Nanobody design against a Rhodohalobacter histidine phosphatase family protein

The site on this histidine phosphatase family protein from Rhodohalobacter sp. poses a mixed chemical problem. It has a strand rich in leucine and tryptophan, bordered by loops and by charges of both signs. A binder has to cover the nonpolar surface while giving the polar groups it buries a replacement for water. All structures and binding effects described here are computed, and none has been measured.

Target sequence: MKKKILIMRHAKSSWSDEKLRDFDRPLNSRGEKDAPKMGRYLKEMGIIPDQIFSSPAERAKLTTLAVAKELGMDSVAIRWDEELYFGNPMAYLNAIRSADQDSSVVMTVGHNPMSAEIMSALSLQSFTHQVPTAALACFEADVENWKDIKQSGCKLLWIVSPKDI

Starting nanobody (VHH), 121 residues: QVQLVESGGGLVQAGGSLRLSCAASGFSIRYNVMWWYRQAPGKEREWVAAISNNGALTWYADSVKGRFTISRDNAKNTVYLQMNSLKPEDTAVYYCNVALFTGGGNSVDYWGQGTQVTVSA

In silico complex, binder last:
Amino acid sequence: MKKKILIMRHAKSSWSDEKLRDFDRPLNSRGEKDAPKMGRYLKEMGIIPDQIFSSPAERAKLTTLAVAKELGMDSVAIRWDEELYFGNPMAYLNAIRSADQDSSVVMTVGHNPMSAEIMSALSLQSFTHQVPTAALACFEADVENWKDIKQSGCKLLWIVSPKDI
Amino acid sequence: QVQLVESGGGLVQAGGSLRLSCAASGFSIRYNVMWWYRQAPGKEREWVAAISNNGALTWYADSVKGRFTISRDNAKNTVYLQMNSLKPEDTAVYYCNVALFTGGGNSVDYWGQGTQVTVSA
């Protein structure tokens, strides 16, 4: 059975409170609209992640919670992974490779540039474009085990941003 | 029922051009990346070009970059491959492809029957 990998960059964040640490920056009003919009898109497509690996930074957390709410997901399906905030694109690949073997659809919610870098690393194609906030890409991998996900081995099925839906 | 029908193949001399078309029916292409693949005799099928849902992003295999241009017309439910500066190495059956979700996290790959492109020296 082919596996599906959803890569999402967090929705648009706020810069209005200069006192906040970067980690604590929340979504702005646009991001608050866009995050649930992307969740509704997944619901309409009939695509519900079995697991979400998310950065715990506030803007990614709020994005993840909004998406999960729209999909009716149990919170146990969400794994908060600090390496998706502090690490590099290998942290995203490692999270994906750690998915439960009975999962068919996994999702990461994270930050640029790592979101763009993991898309490029997974893809048969070369990614050279910017990845806007709340962009969501779906990749397909033809492997038996999540640990076998390889760079340049995944087919991009679709990529959308809030403006595209 | 989902169908992809390629057309526009043929015999052409090296340095020439062809334009392939892929007419889709049974689904709307506007929601998916659309792909062109090719398969030369004795080789495995390989991707050639891809285009994003809205056409804003395009990708090309290194062997065709700069010579081939993928495009789409979502209103006509059709994808195109403009092939310029053709080489004998481009000789292959060319396939249009999409993978569509069928529910429950599952997807199905759909392929056209292909169109033959033959490039003579």

Numbering runs sequentially along each chain and follows no antibody scheme. Mutations are always in the binder, and each variant is built on and compared with the template, the best design up to that point.

At the start, binder Val33 in CDR1 lies against target Leu156, Leu157 and Trp158, pairing its backbone with that of Leu157. Binder Trp35, Trp59 and Phe101 add nonpolar contact around it, while binder Asp109 forms salt bridges with target Lys2 and Lys155.

With Ser107→Lys in CDR3, predicted binding is much weaker. The serine hydrogen-bonds to target Lys4 and Glu140, whereas the variant has no reliable placement on the target. Lysine could in principle pair with the glutamate, but it is probably too long here and brings a positive charge close to Lys4.

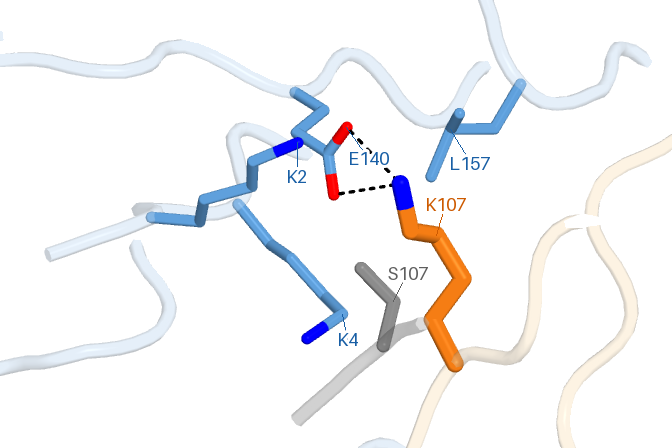
Ser107→Lys near target Lys2, Lys4, Glu140 and Leu157, with the old side chain in gray, the new one in orange and target residues in blue. Dashes in these pictures mark polar contacts in a single prediction; a bond that most other predictions lack is treated as absent in the text.

Leu57→Trp in CDR2 sends computed binding sharply up. Leucine rests only on target His129, while tryptophan reaches Phe127, His129 and Val131. The broad indole ring probably covers more of this partly aromatic loop. Elsewhere, binder Ser107 loses its bond to target Lys4 and gains a backbone hydrogen bond to Glu140, and binder Asp109 is no longer close to that like-charged glutamate. This variant becomes the template.

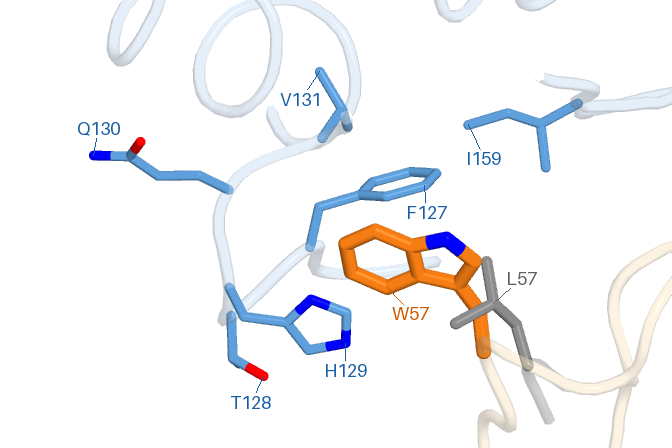
Leu57→Trp beside target Phe127 through Val131 and Ile159.

For Tyr31→Gly + Ala99→Asn + Asn106→Val, predicted binding is far weaker, and no dependable complex emerges. In the template, Tyr31 in CDR1 grazes target Tyr41 and Trp158. In CDR3, Ala99 lies at the edge of target Lys155 and Leu157, and Asn106 rests on Met1. Glycine may loosen CDR1, or asparagine may crowd the strand, but the three effects cannot be separated.

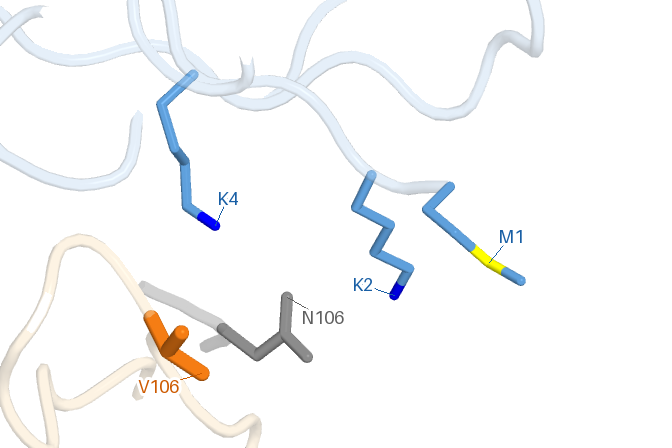
Asn106→Val with target Met1, Lys2 and Lys4.

Computed binding drops steeply with Val33→Met. Valine combines nonpolar contact along target Leu156 to Trp158 with backbone pairing to Leu157, and with methionine the binding mode becomes uncertain. Both are hydrophobic, so the long, unbranched shape may be what suits this spot poorly.

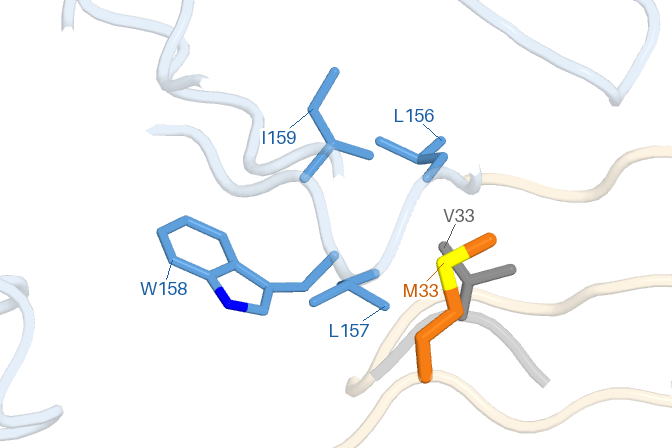
Val33→Met against the target strand from Leu156 to Ile159.

Asn106→Trp makes predicted binding much weaker. The contact at this position shifts from target Met1 to Lys2. Binder Ser107 gains a backbone hydrogen bond to Lys2, but binder Phe101 loses its contact with target Ile47. The bulky ring may displace CDR3 at the cost of useful packing.

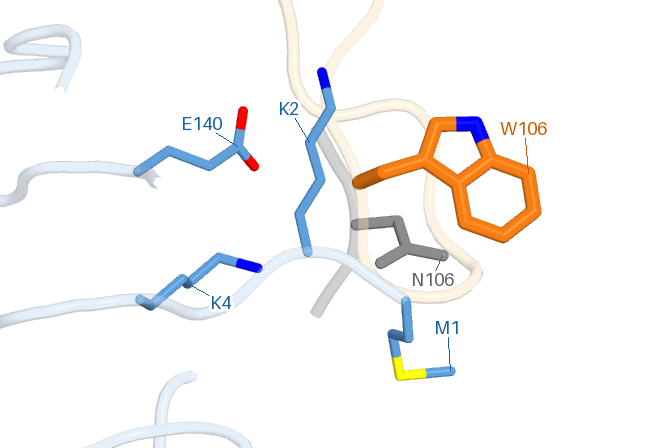
Asn106→Trp among target Met1, Lys2, Lys4 and Glu140.

After Val33→Phe, computed binding goes down by a wide margin. No trustworthy arrangement replaces the one valine makes with target Leu156 to Trp158. A rigid aromatic ring may hold the two backbones too far apart to hydrogen-bond.

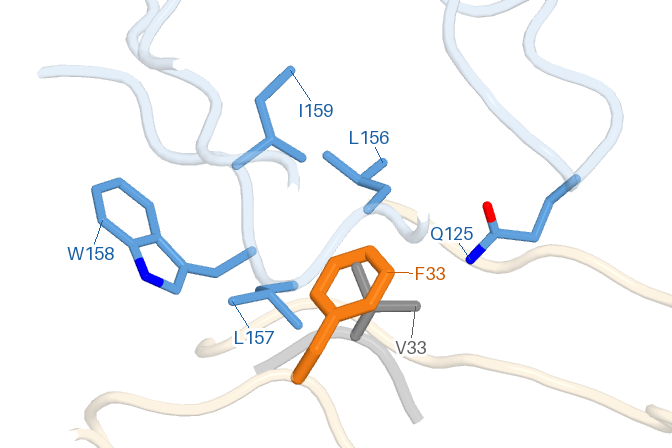
Val33→Phe with target Gln125 and Leu156 through Ile159.

Predicted binding is weaker with Ala56→Ile in CDR2. Both residues only brush target His129, so the extra hydrocarbon finds no new partner. Farther away, binder Ser107 loses its backbone bond to target Glu140, and binder Asp109 again sits near that acid. These shifts may contribute, though the local contacts do not explain the loss.

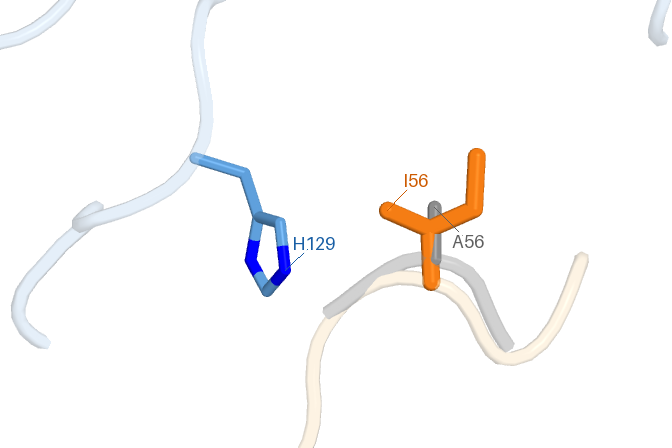
Ala56→Ile next to target His129.

The combination Asn32→Tyr + Ser52→Thr + Asn97→Leu brings computed binding far down and leaves the nanobody's position unresolved. In the template, Asn32 in CDR1 lightly meets target Leu157 and Trp158, Ser52 in CDR2 skims Ile159, and Asn97 in CDR3 hydrogen-bonds to Lys155. Leucine cannot make that bond, and the other two mutations add bulk beside the strand. Any of them could be responsible.

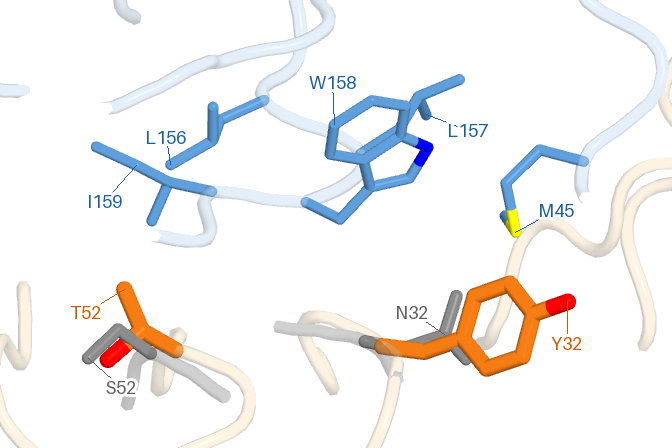
Asn32→Tyr + Ser52→Thr with target Met45 and Leu156 through Ile159.

Ser107→Thr leaves predicted binding about the same. Threonine keeps a hydrogen bond to target Glu140, although the backbone bond to that residue is lost. A small hydroxyl side chain seems sufficient here, with or without the extra methyl group. The template keeps serine.

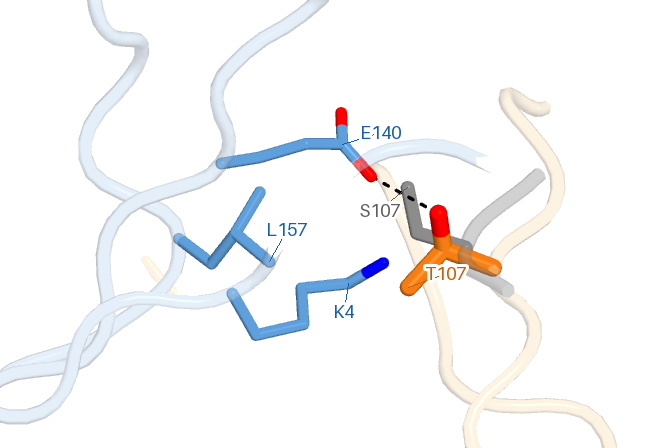
Ser107→Thr with target Lys4, Glu140 and Leu157.

With Asn53→Asp in CDR2, computed binding falls sharply. Asparagine lies against target Trp158 and hydrogen-bonds to the backbone of Ile159, while the aspartate variant cannot be placed with confidence. The two have nearly the same shape, so the likely causes are the loss of a hydrogen-bond donor and the cost of burying a charge beside a nonpolar ring.

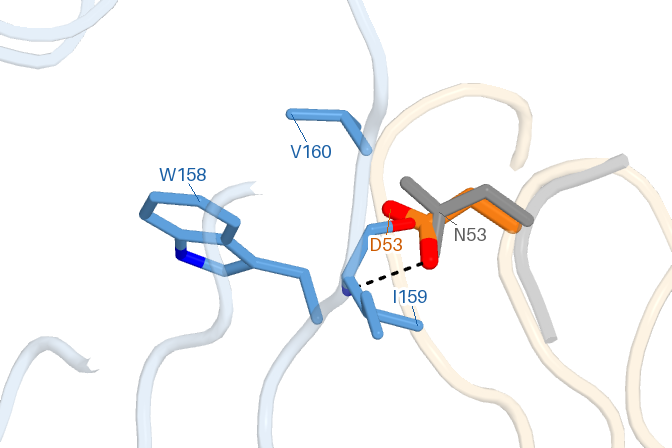
Asn53→Asp beside target Trp158, Ile159 and Val160.

Asn97→Trp gives much weaker predicted binding, with no convincing model of the complex. The amide that hydrogen-bonds to target Lys155 is replaced by a large ring. Together with the earlier variant carrying leucine here, this suggests that the position prefers a compact partner for the lysine.

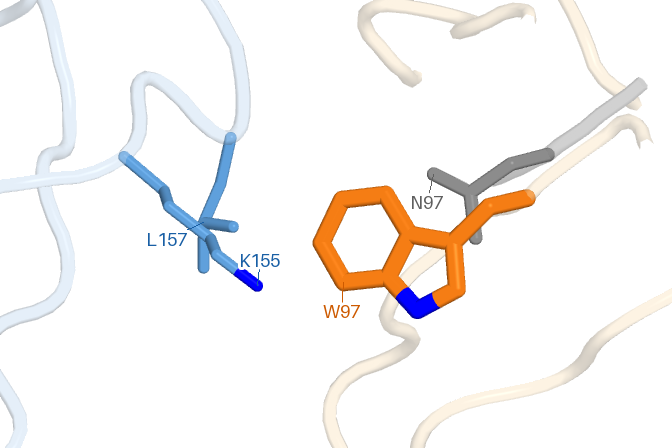
Asn97→Trp near target Lys155 and Leu157.

Computed binding goes down heavily for Trp57→Leu + Asn106→Asp + Ser107→Thr. Leu57 touches target Phe127 and His129 but gives up Val131. Asp106 loses the contact with target Met1 and finds no stable replacement, while Thr107 bonds to Glu140 and leans on Lys4. Threonine alone makes little difference, so undoing the favorable tryptophan probably accounts for much of the loss. The aspartate's share is unknown.

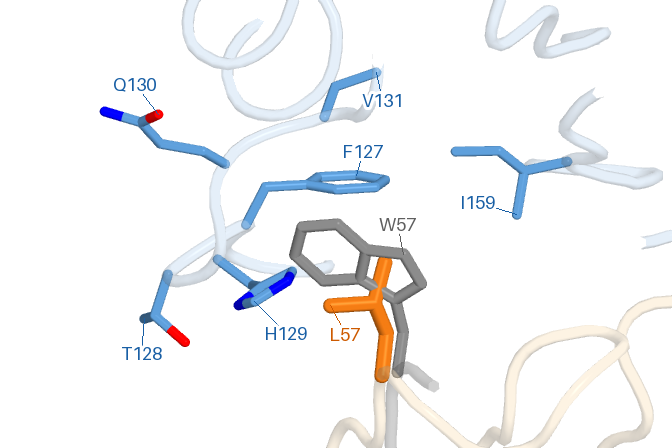
Trp57→Leu beside target Phe127 through Val131 and Ile159.

With Ser52→Arg + Asn53→Gly + Asn54→Leu, all in CDR2, predicted binding is far weaker and the docking is unreliable. The mutations remove the side chains through which Asn53 bonds to the target's Ile159 backbone and Asn54 to Asp164, and they put a long cation where serine skims Ile159. The result fits a role for Asn53 without isolating it.

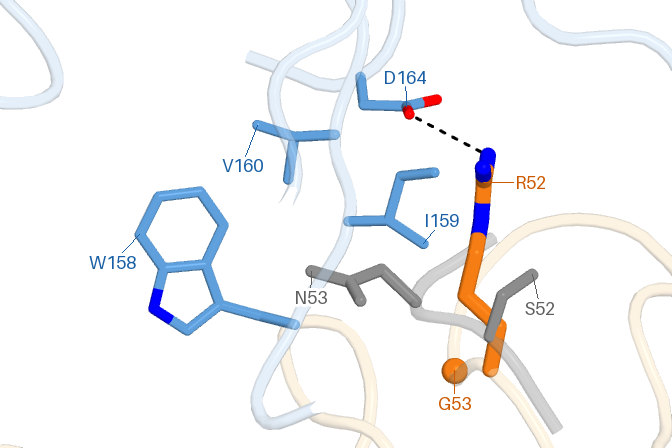
Ser52→Arg + Asn53→Gly with target Trp158, Ile159, Val160 and Asp164.

For Asn54→Gly + Ala56→Thr + Gly104→Arg, computed binding goes up. Gly54 gives up the hydrogen bond to target Asp164, and the hydroxyl of Thr56 takes it over. In CDR3, where Gly104 has no lasting contact, arginine forms a salt bridge with target Asp50 and a hydrogen bond to the Ile48 backbone. Binder Trp57 also shifts from target His129 and Val131 to Pro132 and Val160. The new polar pairs plausibly help, but no single mutation can be credited. All three pass into the template.

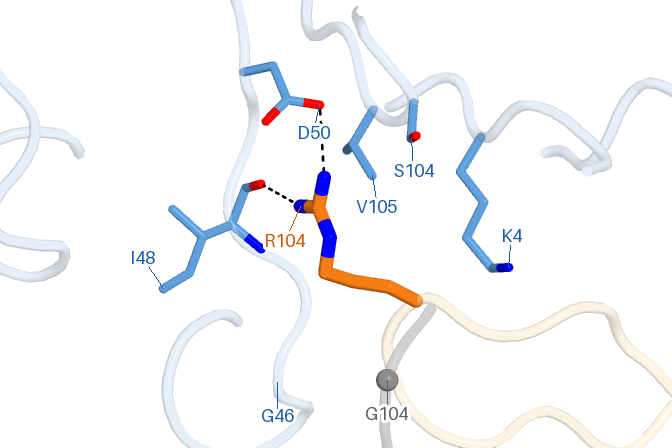
Gly104→Arg among target Lys4, Gly46, Ile48, Asp50, Ser104 and Val105.

Trp59→Phe + Asn106→Tyr + Ser107→His makes predicted binding much weaker, and no well-defined complex results. In the template, Trp59 in CDR2 contacts target Gln125, Phe127 and Leu156 and hydrogen-bonds to the Ser126 backbone, which phenylalanine cannot do without a ring NH. The other two mutations put rings where small residues bond to target Glu140 and the Lys2 backbone. Either end of the interface could be the cause.

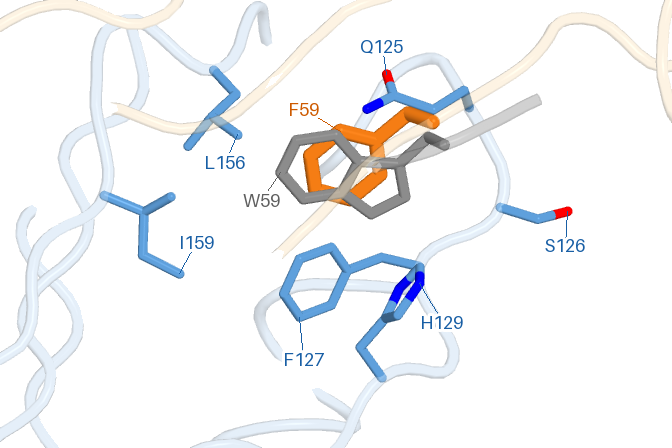
Trp59→Phe with target Gln125, Ser126, Phe127, His129, Leu156 and Ile159.

Predicted binding is stronger with Val33→Leu. Leucine keeps the backbone pairing with target Leu157 and rests on Leu156 and Trp158, though it no longer packs against Leu157. Binder Arg104 gains a backbone hydrogen bond to target Lys4. The local contacts do not explain the gain. Leucine's branched shape may fit better than methionine or phenylalanine, although those were tried on an earlier template. The mutation is kept.

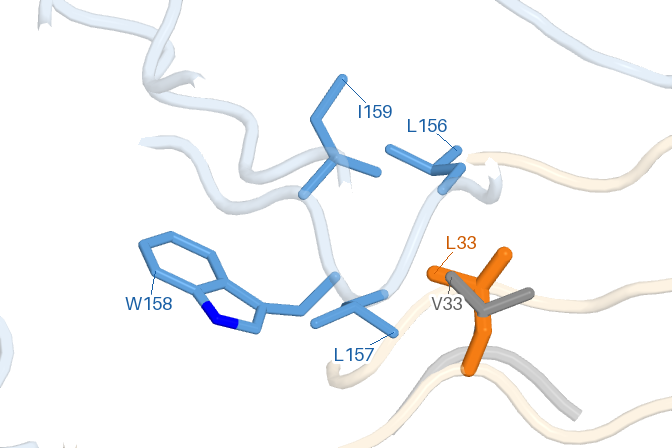
Val33→Leu against the target strand from Leu156 to Ile159.

The best design carries Val33→Leu + Asn54→Gly + Ala56→Thr + Leu57→Trp + Gly104→Arg. Its interface is modelled with confidence, and its predicted binding is much stronger than that of the starting nanobody.

Final sequence: QVQLVESGGGLVQAGGSLRLSCAASGFSIRYNLMWWYRQAPGKEREWVAAISNGGTWTWYADSVKGRFTISRDNAKNTVYLQMNSLKPEDTAVYYCNVALFTGRGNSVDYWGQGTQVTVSA

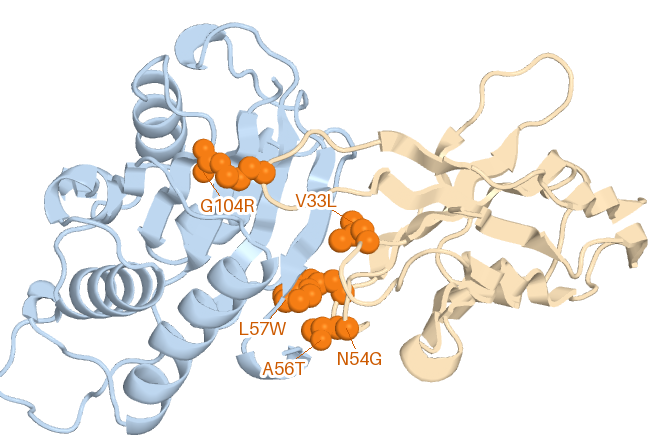
The whole final complex, with the target in pale blue, the binder in pale orange and the side chains that differ from the start as orange spheres.

The predictions favor a binder anchored on the target strand from Leu156 to Ile159, with a branched aliphatic residue at binder position 33, preferably leucine, and a neutral amide at 53. They favor tryptophan at 57 over the neighboring loop, and the final model also uses binder Trp35, Trp47, Trp59 and Phe101 for nonpolar packing. Around the rim, they favor Asn97 and a small hydroxyl residue at 107 for target Glu140, with Asp109 pairing with target Lys155. Thr56 for target Asp164 and Arg104 for target Asp50 are supported only as a set with Gly54. The predictions argue against methionine or phenylalanine at 33, aspartate at 53, isoleucine at 56, tryptophan at 97 or 106, and lysine at 107.